The target was the extracellular endo-alpha-(1->5)-L-arabinanase C-terminal domain-containing protein of Sphingobacteriales bacterium UPWRP_1.

Target sequence: MRNSSYILIIAMLFLSFTACNKGTDKIAGSWERFDDESSGTVVKVEKVGDAFEGKITHASGNLAELGFEEGDVKWKEIAPDTNEKKRYSGKDLVKAIDNNNQVAKTEYVDIYFEFLSNDIMQVLDSSGAQGGTSRPQKWRRIN

Starting binder sequence: MIKRIKISFKELKKLFKRKFSDDYFNEKAFQKDIKPIFLELKKEIKKDVSVLIYFDYVIFYIDV

A model of the two together, with the target as the first chain:
């Protein structure tokens, strides 16, 4: 009988720890690109250290043609934007090609994440994040 | 040394004197308006130049 009380206390402590971990950031999850030439590409976002990373779990369309593959870190250093609570900042992996369709330049460039809803977000460059007319990338949550 | 030259789709339209669709979020509009320009640029790209199509602009990387 006395052991049951310790089990309940341990379970409550475990539930408290689990509840703290369930404060999952809204950026986390799997995101599918849609409505453009790379539609069907999936990036899984999860916490890595003090920030979030997005790894490709499926490459499609132009991204697949550029040689993006499962496991590539598409997005890194994702964190809440210091100037705007509703948005995140991060870096995006880009690849430029030469006249032989070979990747000649790879780099990470600054991007921003804005949510239209809990399940729809847009990726923007600096101009788009400042209210410009940049063409956003559209992503939808799939889990 | 690599130099970056960024040219918006609007400026490409002006340079190539082409009419562009305003609907850049539609795959059909992208294939019609932007991809053919990229294919033309690919034919003219020198060995030391590479191209990125991004958001609503193109970036040329030129090795000087």
């Amino acid at each position: 009988m006395r052991n049951s009380s310790y089990i309940l206390i341990i379970a409550m402590l475990f539930l408290s720890f689990t509840a703290c971990n369930k404060g999952t950031d809204k950026i986390a999850g799997s995101w599918e690109r849609f409505d453009d030439e790379s539609s069907g590409t999936v990036v899984k976002v999860e916490k890595v250290g003090d920030a979030f990373e997005g790894k490709i779990t499926h490459a499609s369309g132009n991204l697949a043609e550029l040689g993006f593959e499962e496991g590539d870190v598409k997005w890194k250093e994702i964190a809440p934007d210091t100037n705007e609570k509703k948005r995140y900042s991060g870096k995006d992996l880009v690849k430029a090609i030469d006249n032989n369709n070979q990747v000649a330049k790879t780099e990470y460039v600054d991007i921003y994440f804005e949510f239209l809803s809990n399940d729809i977000m847009q990726v923007l460059d600096s101009s788009g994040a400042q209210g410009g007319t940049s063409r956003p990338q559209k992503w939808r949550r799939i889990n | 040394m690599i130099k970056r030259i960024k040219i918006s789709f609007k400026e490409l339209k002006k340079l190539f004197k082409r009419k562009f669709s305003d609907d850049y979020f539609n795959e059909k509009a992208f294939q019609k308006d932007i991809k053919p320009i990229f294919l033309e640029l690919k034919k003219e790209i020198k060995k030391d130049v590479s191209v990125l199509i991004y958001f609503d602009y193109v970036i040329f990387y030129i090795d000087v």

Every structure and every verdict on binding here came from prediction, not measurement.

## Design 1: Position 52

Changing the binder's Leu52 to Lys brought a large predicted loss against the starting design, the first incumbent. Leucine had extended from the second strand onto the target's Val94 and Ala96. With lysine, the binder could not be placed reliably, probably because this nonpolar patch tolerated a charge poorly.

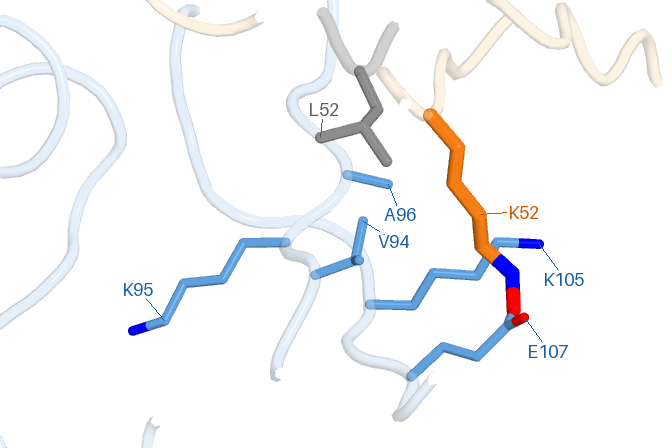
Leu52 to Lys, with the old side chain in gray, the new in orange, and target residues including Val94 and Ala96 in blue. Dashes in these pictures mark polar contacts in a single prediction; some don't hold up in repeat predictions, and the text doesn't count them.

## Design 2: Positions 4 and 24

With Arg4 to Asn and Tyr24 to Ala, the binder ranked lower. Arg4 had formed a salt bridge with the target's Glu107, and Tyr24 had rested against the target's Arg135. Neither shorter replacement kept a lasting contact, so either change could have been responsible.

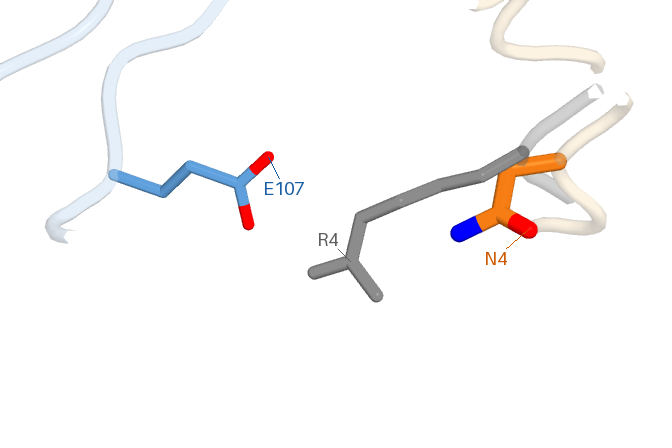
Arg4 to Asn beside the target's Glu107.

## Design 3: Positions 24 and 56

The calculation disfavored Tyr24 to Met combined with Asp56 to Glu. Methionine removed the ring beside the target's Arg135, while glutamate preserved a negative charge that had sat near the target's acidic Asp125. The resulting pose was too uncertain to explain the loss.

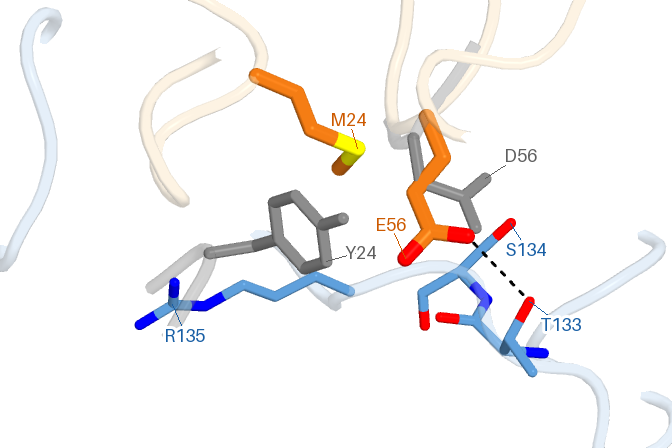
Asp56 to Glu and Tyr24 to Met, with the target's Thr133, Ser134 and Arg135.

## Design 4: Position 52

Leu52 to Ala was predicted to bind more tightly and became the incumbent. Alanine gave up the target's Val94 but still touched Ala96, and the binder's Phe30 and Tyr54 gained packing against the target's Ile97 and Asp92, respectively. Taken with the lysine result, this suggested that a small, uncharged side chain let the strand settle better.

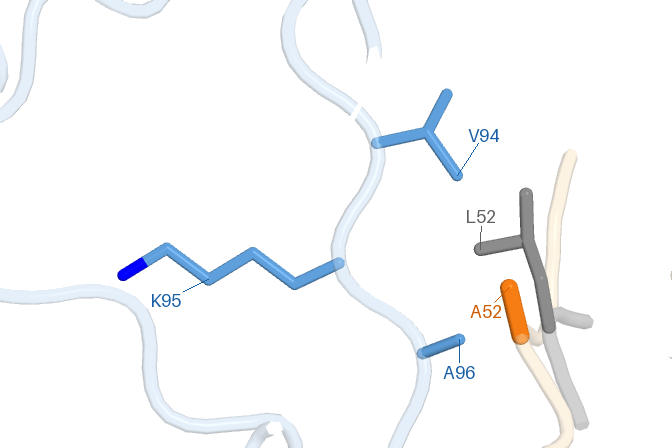
Leu52 to Ala beside the target's Val94, Lys95 and Ala96.

## Design 5: Positions 23 and 38

Asp23 to Glu and Phe38 to Leu together came out ahead in the prediction, and both were carried forward. Glu23 just reached the target's Arg135, while Leu38 lay against the target's Asp98 and Asn99 as phenylalanine had. In the same helix as Leu38, Gln31 and Lys35 gained hydrogen bonds to the target's Asn101 and Asn99 backbone, respectively. The smaller residue may have helped this helix approach, though neither change was tested alone.

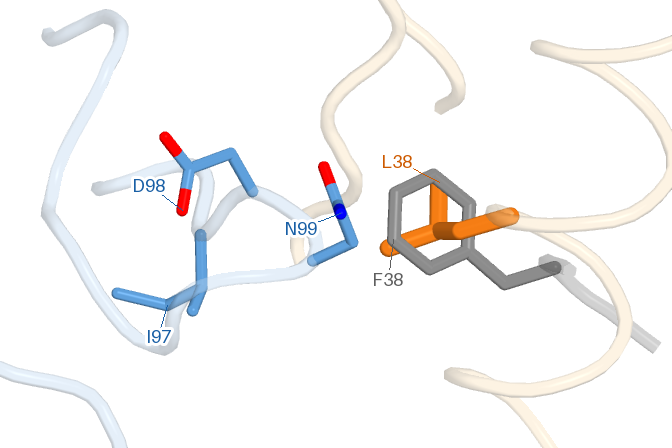
Phe38 to Leu beside the target's Ile97, Asp98 and Asn99.

## Design 6: Positions 35 and 42

Lys35 to Arg with Lys42 to Glu left predicted binding about level, and the incumbent stayed. Arginine preserved the hydrogen bond to the backbone of the target's Asn99, and Glu42 turned a glancing contact with that residue into another hydrogen bond. The added bond brought no evident net benefit.

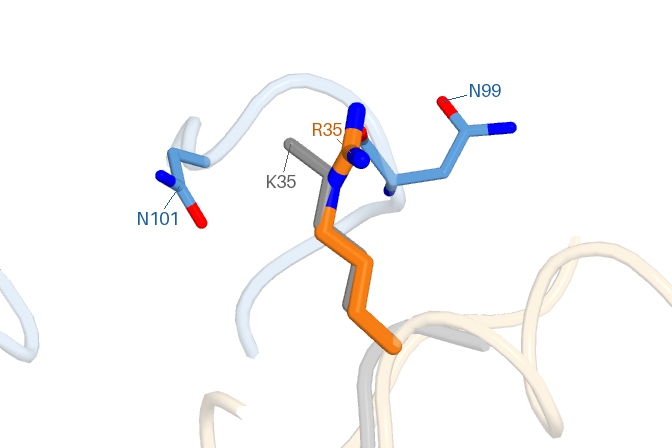
Lys35 to Arg near the target's Asn99 and Asn101.

## Design 7: Positions 2 and 55

Ile2 to Asn together with Phe55 to Leu ranked far lower. Position 2 had no persistent target contact in either form. The Phe55 ring, however, had nestled among the target's Ile111, Val123, Leu124, Asp125 and Gln137, of which leucine reached only Gln137. Lost nonpolar packing was the likelier cause, although Asn2 might also have disturbed the binder's fold.

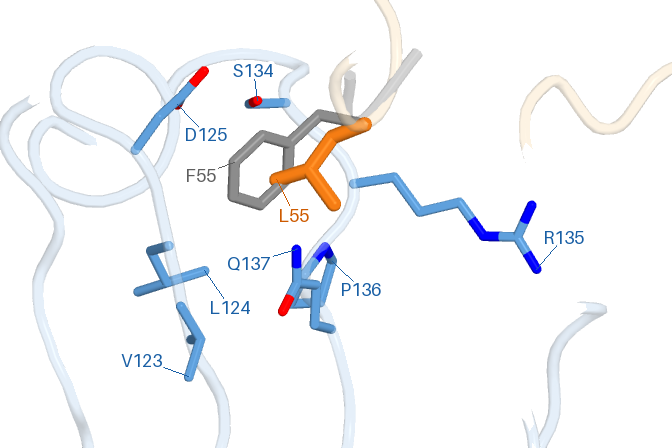
Phe55 to Leu, with target residues including Val123, Leu124, Asp125 and Gln137.

## Design 8: Positions 24, 30 and 38

Tyr24 to Phe, Phe30 to Tyr and Leu38 to Arg produced a large predicted loss. Phe24 only grazed the target's Glu37, where tyrosine had packed, and Tyr30 lost the target's Ile97. Arg38 hydrogen-bonded to the target's Asn99 and the backbone of Ile97 and Asp98, but the bonds from the binder's Gln31 and Lys35 disappeared. The gains apparently failed to offset the losses.

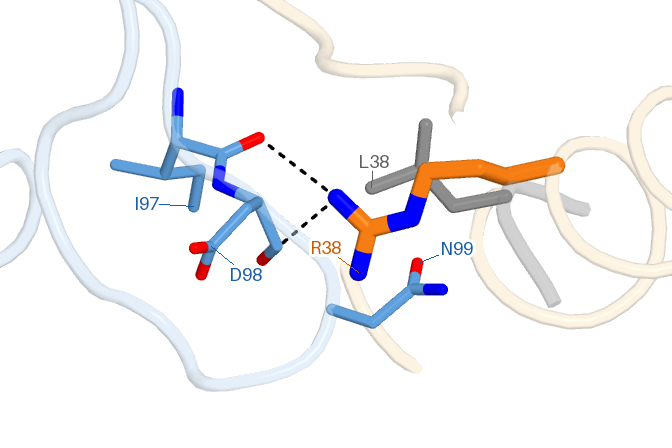
Leu38 to Arg beside the target's Ile97, Asp98 and Asn99.

## Design 9: Positions 23, 55 and 56

The design carrying Glu23 to Gln, Phe55 to Ala and Asp56 to Pro was predicted to bind more weakly. Gln23 lost its light contact with the target's Arg135. Ala55 and Pro56 both touched that arginine, but the ring's pocket was vacated, and the binder's Tyr57 lost its hydrogen bond to the target's Asp125. Removing the ring again looked costly, though it was not isolated.

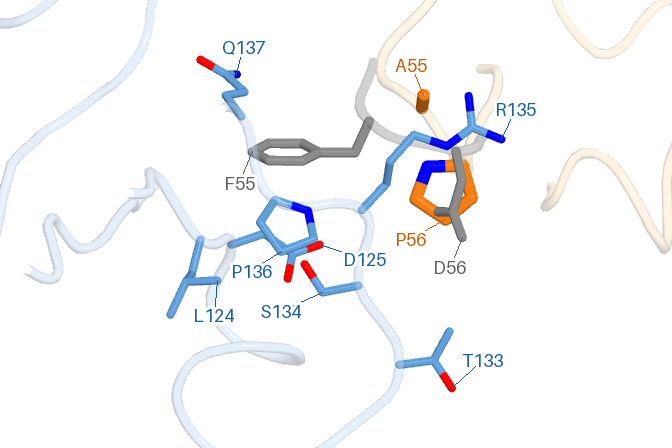
Phe55 to Ala and Asp56 to Pro, with target residues including Leu124, Asp125 and Arg135.

## Design 10: Positions 4 and 55

Arg4 to Met with Phe55 to Trp came out behind in the prediction. Uncharged methionine could not keep the salt bridge to the target's Glu107. Tryptophan retained the ring's packing partners and added the target's Arg135, yet the binder's Tyr57 again lost its bond to the target's Asp125. Either the missing charge or the bulkier ring could have accounted for the loss.

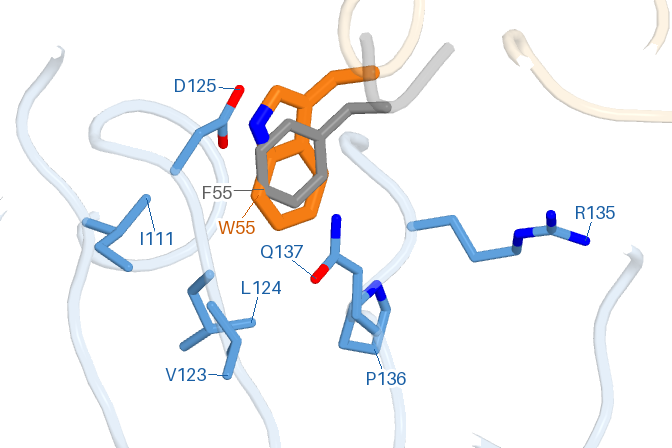
Phe55 to Trp among target residues including Ile111, Val123, Asp125 and Arg135.

## Design 11: Positions 24, 38 and 61

Tyr24 to His, Leu38 to Phe and Tyr61 to Lys were strongly disfavored by the calculation, and no dependable pose emerged. Tyr61 had covered the target's Ala96, Lys105 and Glu107 and hydrogen-bonded to the glutamate. Losing that ring plausibly mattered, but the design also altered the contact with the target's Glu37 and undid part of design 5.

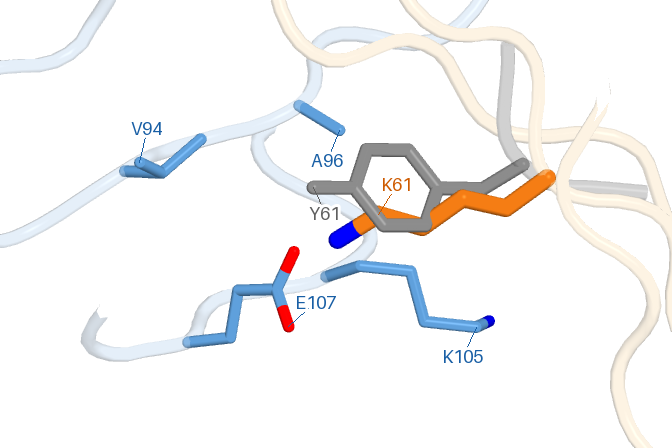
Tyr61 to Lys, laid onto the earlier design's pose, with the target's Val94, Ala96, Lys105 and Glu107.

## Design 12: Positions 25, 27 and 30

Phe25 to Ser, Glu27 to Gly and Phe30 to Ile ranked about even with the incumbent, which was retained. Ser25 brushed the target's Arg135 as before. Gly27 lost a backbone hydrogen bond to the target's Asn62 and packing against Glu65, while Ile30 no longer held the target's Ile97. These contacts therefore seemed dispensable in this combination.

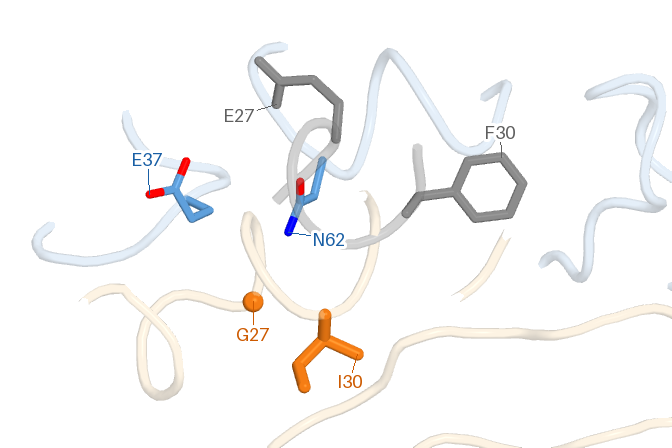
Glu27 to Gly and Phe30 to Ile, with the old binder laid onto the new pose near the target's Glu37 and Asn62.

## Design 13: Positions 4, 50 and 56

A large predicted loss followed Arg4 to Tyr, Ser50 to Pro and Asp56 to Gly. Tyr4 forfeited the salt bridge to the target's Glu107, and Gly56 made no lasting contact. Pro50 kept the target's Ala96 but traded Ile97 and Asp98 for Ala104. Proline fits strands poorly and may have distorted this one. A new salt bridge between the binder's Lys6 and the target's Asp125 did not rescue the design.

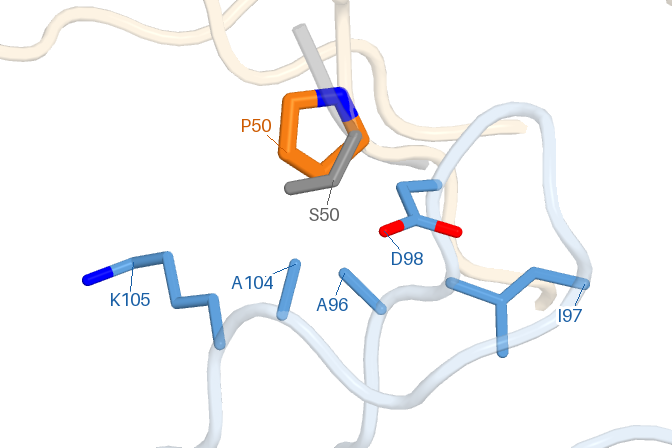
Ser50 to Pro, with target residues including Ala96, Ile97, Asp98 and Ala104.

## Design 14: Positions 31, 38 and 50

Gln31 to Asn, Leu38 to Tyr and Ser50 to Leu ranked lower. The shorter Asn31 lost the hydrogen bond to the target's Asn101, although Tyr38 gained one to the backbone of the target's Asn99. Leu50 left the target's Ala96 and reached Ala104 and Lys105. These exchanges did not point to a single cause.

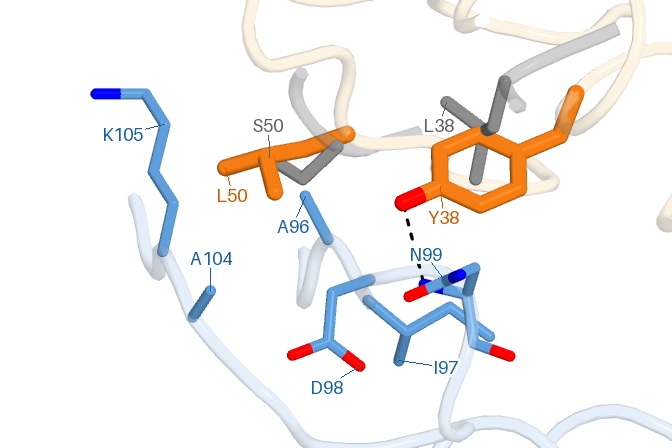
Ser50 to Leu and Leu38 to Tyr, with the target's Ala96 to Asn99, Ala104 and Lys105.

## Design 15: Positions 27, 31 and 38

Glu27 to Gly, Gln31 to Leu and Leu38 to Gln yielded a large predicted gain and a new incumbent. Leu31 gave up the target's Asn101 to lie against Glu65 and Ile97, with its backbone bonded to Asn62. Gln38 hydrogen-bonded to the backbone of the target's Ile97 and Asp98.

The binder's loop also found new backbone hydrogen bonds, from Gly27 to the target's Arg135 and from Ala29 to the target's Glu37 and Asn62. Gly27 had brought no gain in design 12, and Arg38 had made similar bonds in design 8, so the benefit may have depended on the combination.

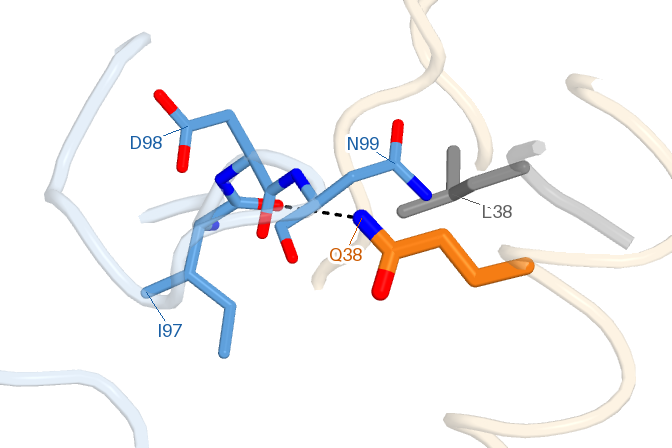
Leu38 to Gln beside the target's Ile97, Asp98 and Asn99.

## Design 16: Position 28

Lys28 to Val was predicted to bind more weakly and was not kept. Valine still touched the target's Glu37, but backbone hydrogen bonds vanished between the binder's Gly27 and Phe55 and the target's Arg135, and between the binder's Ala29 and the target's Glu37. The branched side chain may have reshaped the loop, besides removing a positive charge near an acidic stretch.

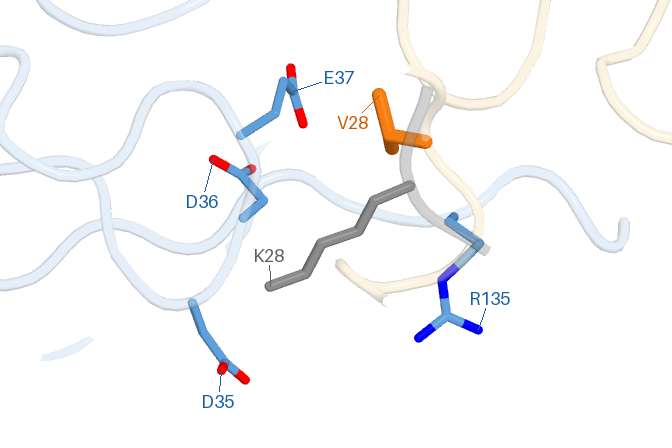
Lys28 to Val near the target's Asp35, Asp36, Glu37 and Arg135.

## What the predictions favored

Design 15 was the best overall, ranking far above the start with a confidently modelled interface. It carried Asp23 to Glu, Glu27 to Gly, Gln31 to Leu, Phe38 to Gln and Leu52 to Ala.

Final binder sequence: MIKRIKISFKELKKLFKRKFSDEYFNGKAFLKDIKPIQLELKKEIKKDVSVAIYFDYVIFYIDV

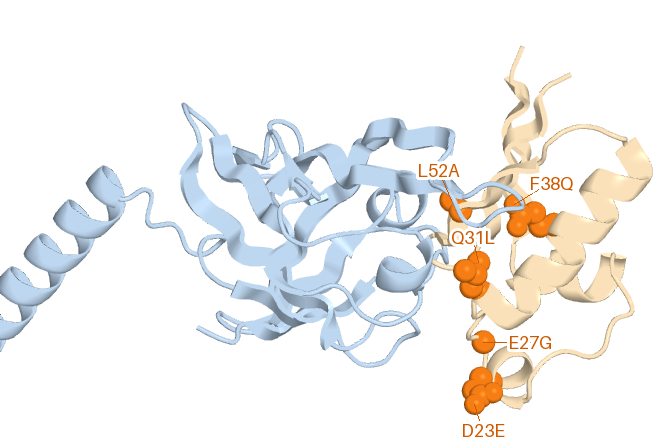
The final complex, with the target in pale blue, the binder in pale orange and side chains differing from the start as orange spheres.

The predictions favored a binder strand paired through Val51 with the target's Ile97, with a small nonpolar residue at position 52 facing the target's Ala96. Aromatic side chains carried much of the remaining packing: Tyr54 over the target's Val94 and Val109, Phe55 against Ile111, Val123 and Leu124, and Tyr61 over Ala96 and Lys105. The binder's Arg4 and Tyr57 supplied polar partners for the target's Glu107 and Asp125, respectively.

On the helical side, the favored combination was a flexible Gly27, a positive Lys28 beside the target's Glu37, a nonpolar Leu31 against the target's Ile97, and a neutral, hydrogen-bonding Gln38 facing the target's backbone.

The clearest changes to avoid were lysine at position 52 and valine at 28, each disfavored on its own. Designs that replaced Arg4, Tyr24, Ser50, Phe55, Asp56 or Tyr61 also ranked lower, though always with other changes present.